# Seventeen Helical Steps Against a Kinase Surface: What Each Swap Did

The target was a kinase from Propionibacteriales, one of the enzymes that move phosphate groups between molecules. The binder was an 84-residue minibinder built from three helices.

Target sequence: MATAHLIHGYIGAGKTTFASRLELSEFAVRFTSDDWLAMVWYGTEAAAQPDVPTVHARVEAVMLPVWTRCLTLGVDVVLDLGFWSRASRDAARATVARCGATSRLYDVRCDVEIAWRRVERRNHEHGPTLRMTRDTFDVLRARFEPLESDENHILVET

Starting design: NNMADFIEFFGAYVEFIAALGMDDKELIDELNELGKIYFKYDKTTDKKEKEKLEKEFEKTEKKFEKTFPKASDKHEEKLKKKKQ

No laboratory test stands behind this talk: a model computed the structures and every effect on binding alike.

In the starting pose, helix 1 lay deepest in the site. The binder's Phe6, Phe9, Phe10 and Tyr13 gathered around the target's Leu130, with Met132 and Thr136 close by, while its Asp5 and Glu8 formed salt bridges with the target's Arg122. Helix 2 brought the binder's Phe39 against the target's Ala38, Trp41 and Tyr42. Helix 3 set the binder's Phe57 on the target's Pro128, Thr129 and Leu130, and its Glu61 paired with the target's Arg131. The surface was therefore mixed: a greasy center with arginines around it. Each step below changed the running best, which at first was this starting design.

## 1. Asp5Glu + Glu65Ile

This pair of swaps, one on helix 1 and one on helix 3, was predicted to bind more weakly than the running best. Asp5 had held a salt bridge with the target's Arg122; Glu5 still lay against that arginine, but the salt bridge was gone. Glu65 had only grazed the target's Arg131, and Ile65 rested on Thr133 instead. The longer acid may have placed its charge less well, though the pair can't be split. The starting design stayed in place.

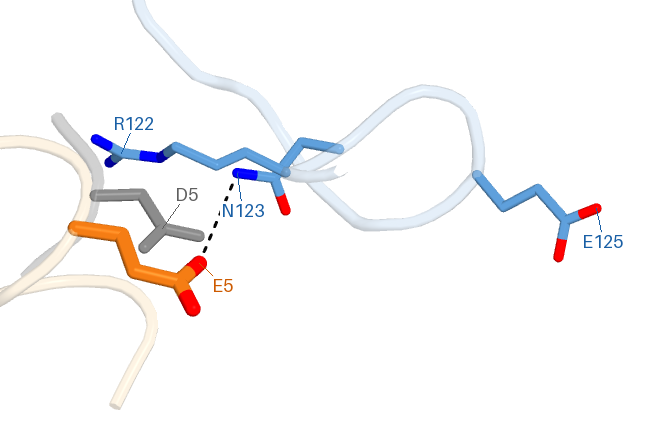
Asp5Glu in close-up, with the old side chain in gray, the new one in orange and the target's Arg122, Asn123 and Glu125 in blue. Throughout, dashed lines are the polar contacts of just the one model drawn; the text goes by what most predictions agree on, which may be fewer bonds.

## 2. Glu65Asp

Here position 65 on helix 3 changed alone, and predicted affinity decreased. Glu65 had made only slight contact with the target's Arg131, and so did Asp65. Away from the swap, the binder's Glu15 lost its contact with the target's Trp84. Aspartate carries the same charge on a shorter side chain, so reach may have mattered, but the contacts explain little of the loss. The running best was unchanged.

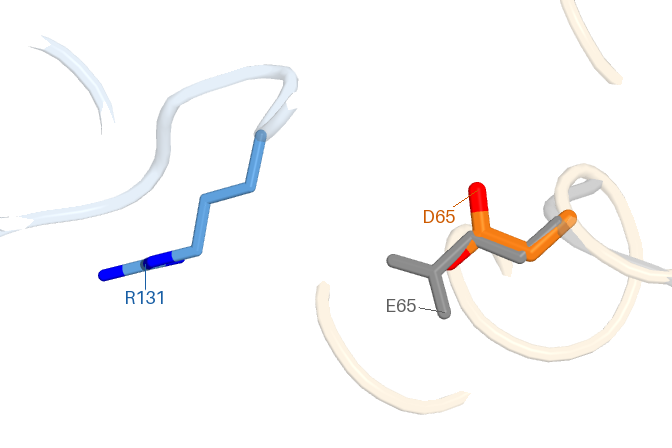
Glu65Asp in close-up beside the target's Arg131.

## 3. Ala18Gly + Phe39Tyr

Together these swaps on helices 1 and 2 brought a predicted loss in affinity. Ala18 had touched the target's His56, and Gly18, with no side chain to offer, kept no steady contact. Phe39 had covered the target's Ala38, Trp41 and Tyr42. Tyr39 kept Tyr42, added Ala46 and hydrogen-bonded to the backbone of Thr44, but gave up Ala38 and Trp41. The new polar bond perhaps didn't repay the lost greasy contact. Neither swap was carried forward.

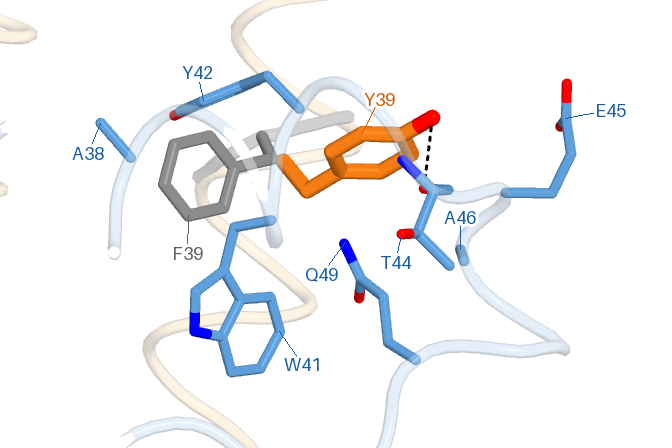
Phe39Tyr in close-up, with the target's Ala38, Trp41, Tyr42, Thr44, Glu45, Ala46 and Gln49.

## 4. Glu8Arg + Phe57Tyr

The model predicted that this combination would bind far more weakly. Glu8, on helix 1, had formed a salt bridge with the target's Arg122, and Phe57, on helix 3, had lain across Pro128, Thr129 and Leu130. With both changed, the model found no placement it could trust, so there were no new contacts to read. Arg8 would have put positive charge near a positive arginine, a likely source of trouble, but this step couldn't separate it from Tyr57. The running best held.

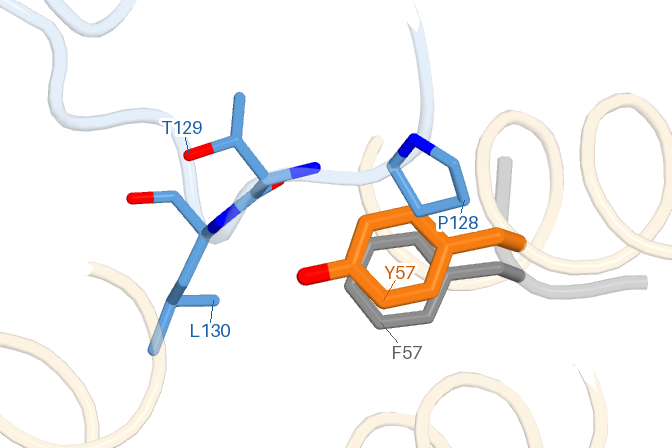
Phe57Tyr in close-up, with the target's Pro128, Thr129 and Leu130.

## 5. Tyr13Leu

This single swap in the middle of helix 1 was predicted to destabilize the complex. Tyr13 had reached the target's Leu130, Met132 and Thr136; Leu13 met only Leu140. Elsewhere, the binder's Asn32 gained a hydrogen bond to the target's Asp51. Leucine is greasy but has no ring, and the smaller side chain probably covered too little of this patch. Tyr13 remained in the running best.

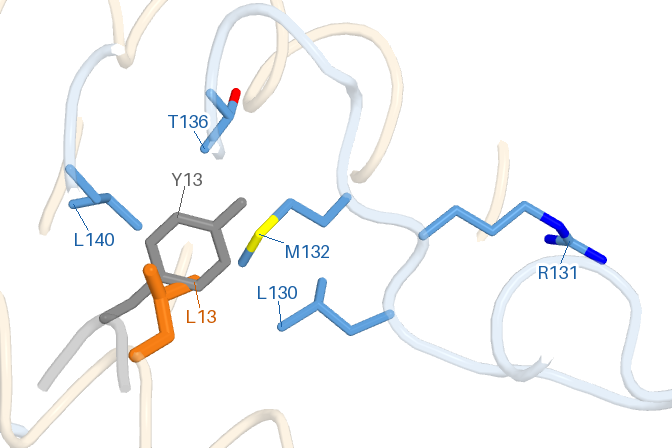
Tyr13Leu in close-up, with the target's Leu130, Arg131, Met132, Thr136 and Leu140.

## 6. Phe16Val + Phe57Leu

Two phenylalanines were trimmed at once, on helices 1 and 3, and the model predicted weaker binding. Phe16 had touched the target's Trp84, Leu140 and Arg143; Val16 lost the arginine. Phe57 had spanned Pro128, Thr129 and Leu130; Leu57 kept only the proline. The binder's Leu31 picked up Val52 and Pro53, yet its Phe39 lost Trp41. Smaller side chains likely left surface uncovered, with the blame shared between them. The design to beat was still the starting one.

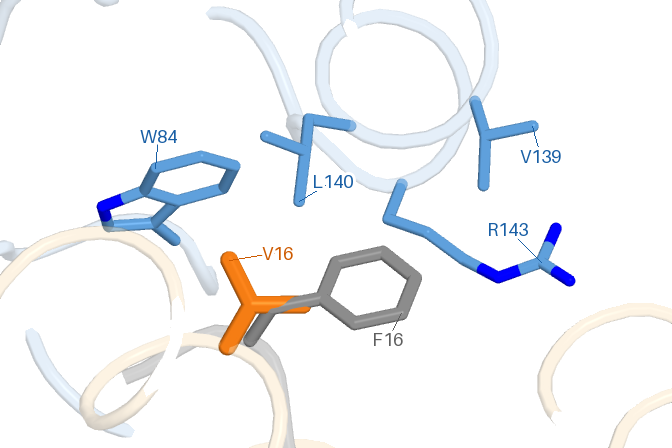
Phe16Val in close-up, with the target's Trp84, Val139, Leu140 and Arg143.

## 7. Tyr13Phe + Ile37Leu

This pair, on helices 1 and 2, was predicted to bind more tightly and became the new running best. Phe13 kept all of Tyr13's contacts, Leu130, Met132 and Thr136 on the target, and added Leu140. Position 37 had no steady contact with the target before or after. The binder's Glu8 also gained a hydrogen bond to the backbone of Gly12, and its Phe64 met Leu130. Phenylalanine keeps the ring without the polar hydroxyl, which plausibly suits this greasy patch, although Leu37 could have contributed too.

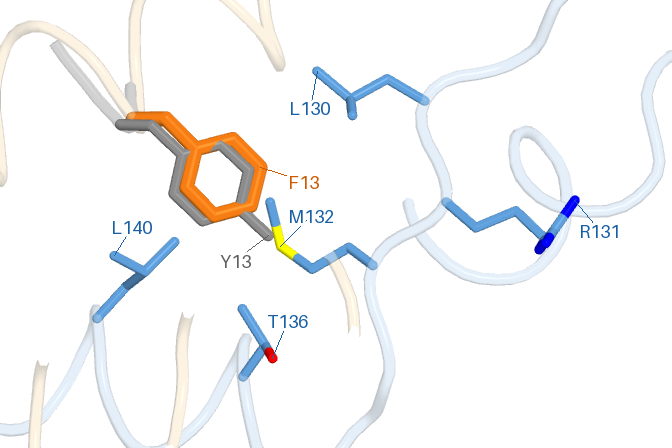
Tyr13Phe in close-up, with the target's Leu130, Arg131, Met132, Thr136 and Leu140.

## 8. Asn32Trp + Glu65Tyr

Two large aromatics went in, on helices 2 and 3, and the predicted loss was large. Asn32 had hydrogen-bonded to the target's Trp41; Trp32 spread over Trp41, Gln49, Val52 and Val55 and bonded to the backbone of Pro50. Tyr65 reached Arg131, Met132 and Thr136, with hydrogen bonds to the backbone of the first two. Local contacts therefore grew while the prediction fell. Some were lost elsewhere, including the bond from the binder's Lys43 to the backbone of Tyr42. Bulk may have strained the fit, but the contacts don't settle it. The step 7 design stayed the running best.

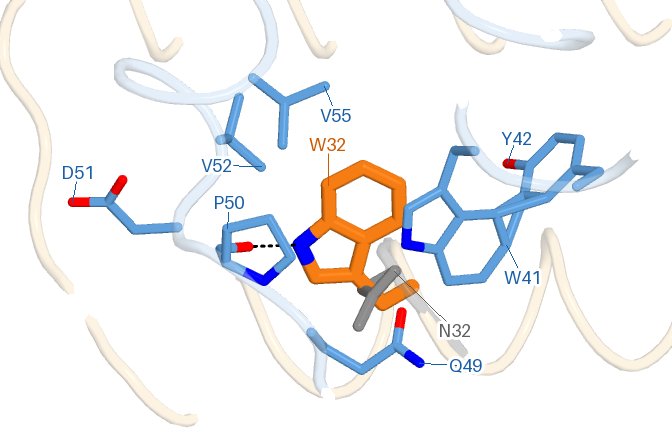
Asn32Trp in close-up, with the target's Trp41, Tyr42, Gln49, Pro50, Asp51, Val52 and Val55.

## 9. Lys36Phe + Glu58Asp

With these swaps on helices 2 and 3, predicted affinity increased, and both were carried forward. Lys36 had made only light contact with the target's Trp41, whereas Phe36 settled against Thr44, Glu45 and Ala46. Asp58 came just within reach of Pro128, where Glu58 had touched nothing steadily. The binder's Asn2 also gained contact with Glu125. A broad, greasy ring probably used the loop at 44 to 46 better than a flexible charged chain, but Asp58 came along with it and can't be ruled out.

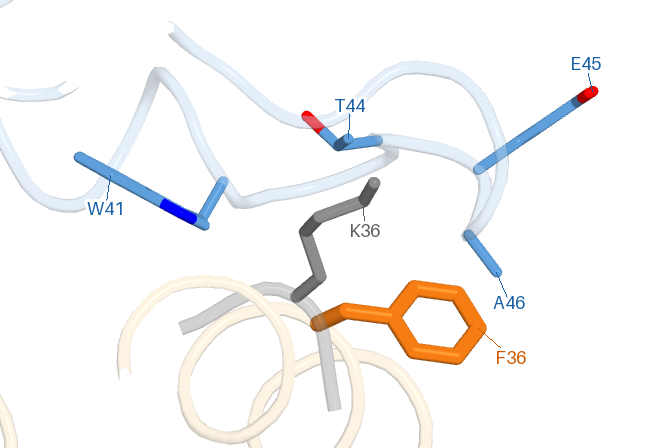
Lys36Phe in close-up, with the target's Trp41, Thr44, Glu45 and Ala46.

## 10. Leu20His + Leu79Glu

For this pair, at the end of helix 1 and far along helix 3, predicted affinity was essentially unchanged. His20 rested on the target's Arg143 just as Leu20 had, and position 79 had no steady target contact with either residue. Small shifts elsewhere went both ways: the binder's Ala18 gained Pro53, while its Asp5 lost Glu125. These positions seemed to sit where the interface asked for little. The step 9 design was kept.

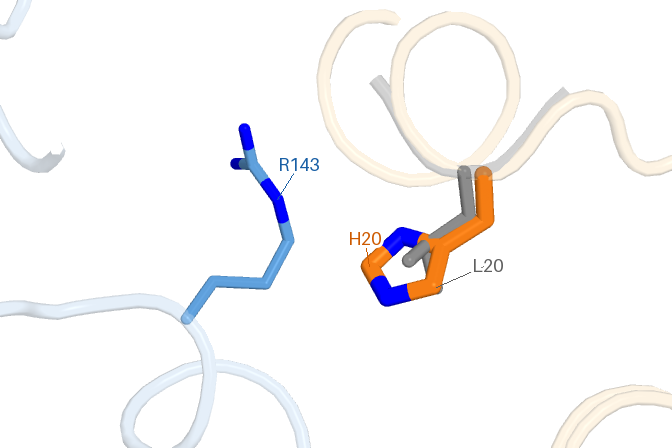
Leu20His in close-up beside the target's Arg143.

## 11. Glu65Gln

Position 65 changed alone once more, and this time the complex was predicted to be more stable. Glu65 had by now formed a salt bridge with the target's Arg131; Gln65 instead hydrogen-bonded to that residue's backbone. The binder's Phe68 lost its contact with Val139 along the way. Glutamine is as long as glutamate but uncharged, and a polar link to the loop's backbone may have served better than one more acid beside Arg131, which Glu61 already engaged. Gln65 joined the running best.

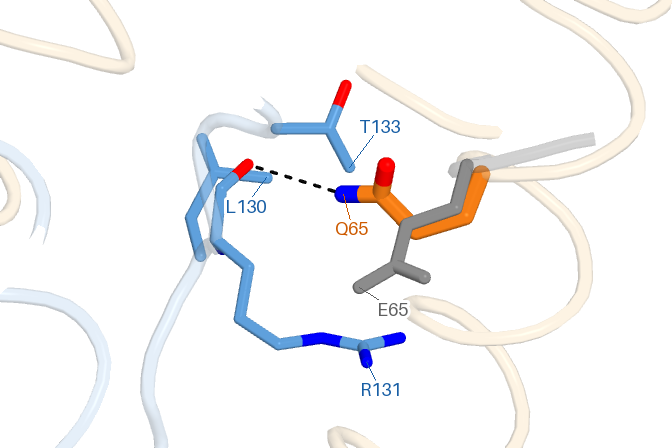
Glu65Gln in close-up, with the target's Leu130, Arg131 and Thr133.

## 12. Phe39Leu + Gln65Glu

One swap was new and the other reversed step 11; together they were predicted to bind far more weakly. Phe39 had covered the target's Ala38, Trp41 and Tyr42, while Leu39 only brushed Tyr42. Glu65 lost the bond to the backbone of Arg131 and kept slight contact with that residue. Leucine's missing ring likely cost much of the cover on helix 2's side, but the reversal at 65 must share the loss. The step 11 design remained the running best.

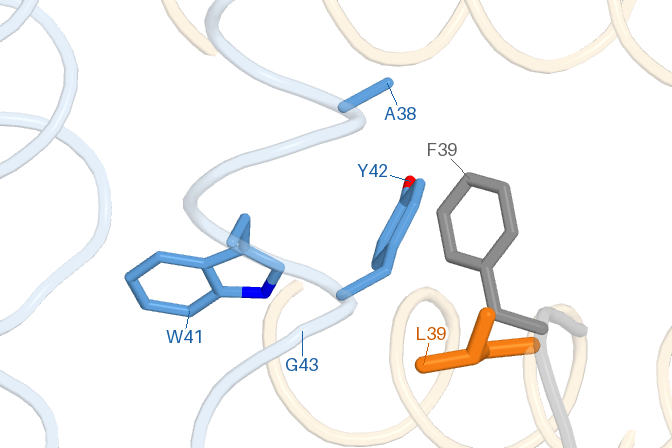
Phe39Leu in close-up, with the target's Ala38, Trp41, Tyr42 and Gly43.

## 13. Leu34Arg + Asp42Val

Both swaps fell on helix 2, and the predicted loss was again large. Leu34 had lightly met the target's Leu130, and Asp42 had lightly met Tyr42. After the change the model offered no reliable pose, so the new contacts are unknown. A charged arginine in place of a leucine near the greasy center is a plausible culprit, but nothing here isolates it from Val42. The running best didn't move.

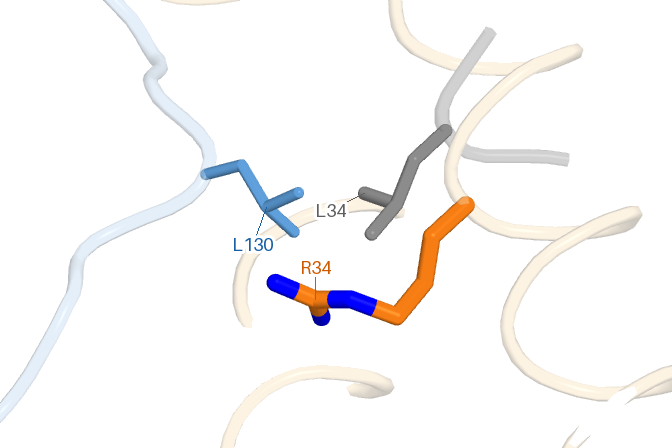
Leu34Arg in close-up beside the target's Leu130.

## 14. Phe57Gln

Changed by itself on helix 3, position 57 produced a large predicted loss. Phe57 had lain on the target's Pro128, Thr129 and Leu130. In the variant the binder took up a different pose, and Gln57 ended up against the target's Arg58, hydrogen-bonded to it. A polar side chain probably couldn't replace the ring's greasy contact. Phe57 stayed.

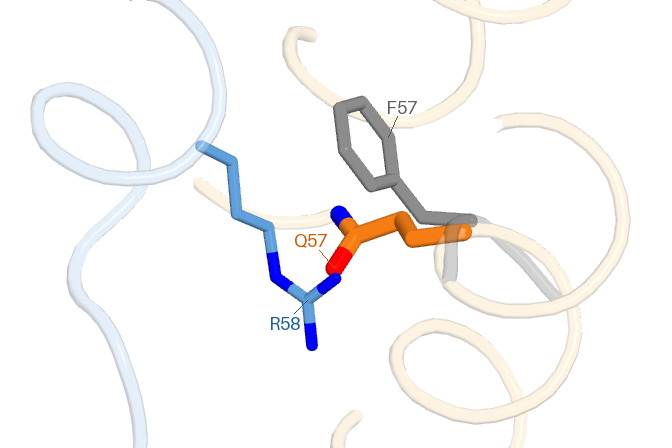
Phe57Gln in close-up, with the old binder laid onto the new pose and the target's Arg58 drawn.

## 15. Glu61Tyr

One helix turn further on, this swap was also predicted to destabilize the complex severely. Glu61 had touched the target's Leu130 and Arg131, with both a salt bridge to the arginine and a hydrogen bond to its backbone. Tyr61 kept the backbone bond but had no charge for the salt bridge, and the pose shifted. The binder's Asn2 and Asp5 lost contacts at Glu125, His126 and Arg122. Losing the negative charge is the simplest explanation. The running best kept Glu61.

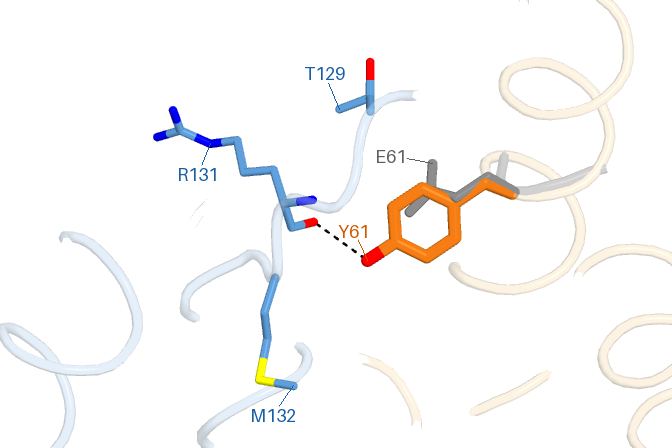
Glu61Tyr in close-up, with the old binder laid onto the new pose and the target's Thr129, Arg131 and Met132 drawn.

## 16. Glu8Arg

This swap, first seen in step 4, was now made alone, and it too was predicted to bind far more weakly. Glu8 had its salt bridge with the target's Arg122; with Arg8, the model again gave no pose worth trusting. Like charges repel, which fits the result. The swap was therefore enough for a large predicted loss by itself, leaving Tyr57's part in step 4 open. Glu8 was retained.

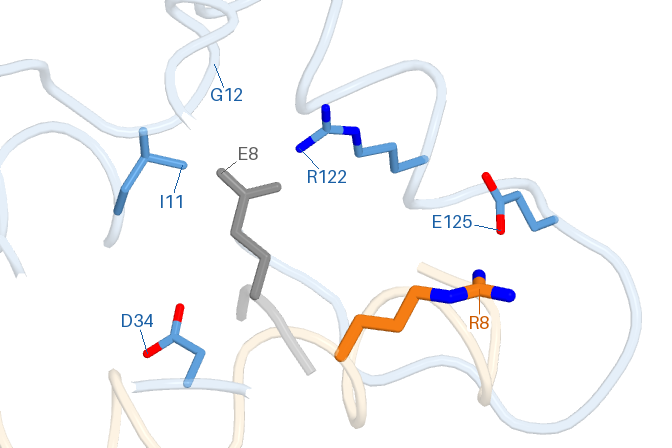
Glu8Arg in close-up, with the variant laid onto the earlier design's pose and the target's Ile11, Gly12, Asp34, Arg122 and Glu125 drawn.

## 17. Glu33Gln

On helix 2, this swap left predicted affinity about where it was. Glu33 had hydrogen-bonded to the target's Gln49, and Gln33 made no steady contact. Meanwhile the binder's Glu15 gained a hydrogen bond to the target's Ser33, which may have offset the loss. The running best kept Glu33.

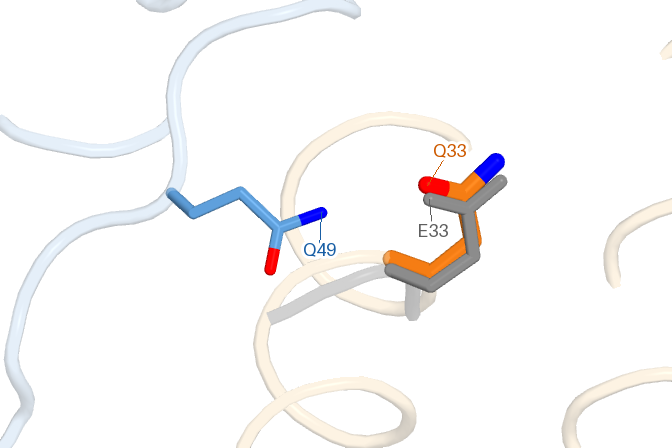
Glu33Gln in close-up beside the target's Gln49.

## The design that came out on top

The best design was the one from step 11. It carried Tyr13Phe, Ile37Leu, Lys36Phe, Glu58Asp and Gln65 in place of Glu65, and its predicted gain over the starting design was large.

Final design: NNMADFIEFFGAFVEFIAALGMDDKELIDELNELGFLYFKYDKTTDKKEKEKLEKEFDKTEKKFQKTFPKASDKHEEKLKKKKQ

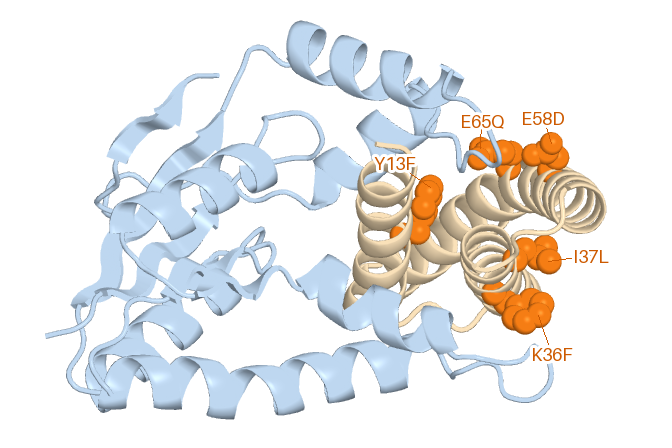
The whole final complex, with the target in pale blue, the binder in pale orange and the side chains that differ from the start as orange spheres.

## What this target wanted from a binder

The predictions favored aromatic, greasy side chains over the target's center. At position 13, phenylalanine looked better than tyrosine, though Leu37 arrived with it, and leucine alone was worse. At 57, phenylalanine was the safest choice: glutamine alone cost a great deal, while leucine and tyrosine failed only in company. Phe39 looked similar, with tyrosine and leucine both losing in pairs. Phe36 appeared to suit the loop at 44 to 46, with Asp58 sharing the credit.

Around that center, the predictions favored acids facing the target's arginines: Glu8 toward Arg122 and Glu61 toward Arg131. Asp5 belonged to the same pattern, on weaker evidence. Position 65 was the exception, where neutral glutamine beat glutamate, and aspartate fell below glutamate.

What to avoid followed from this. Arginine at position 8 was heavily penalized, and arginine at 34 was suspect. Extra bulk wasn't a reliable gain, as the tryptophan at 32 and tyrosine at 65 showed together. Positions 20, 33 and 79 tolerated the changes tried, which made them places of freedom more than places to seek affinity.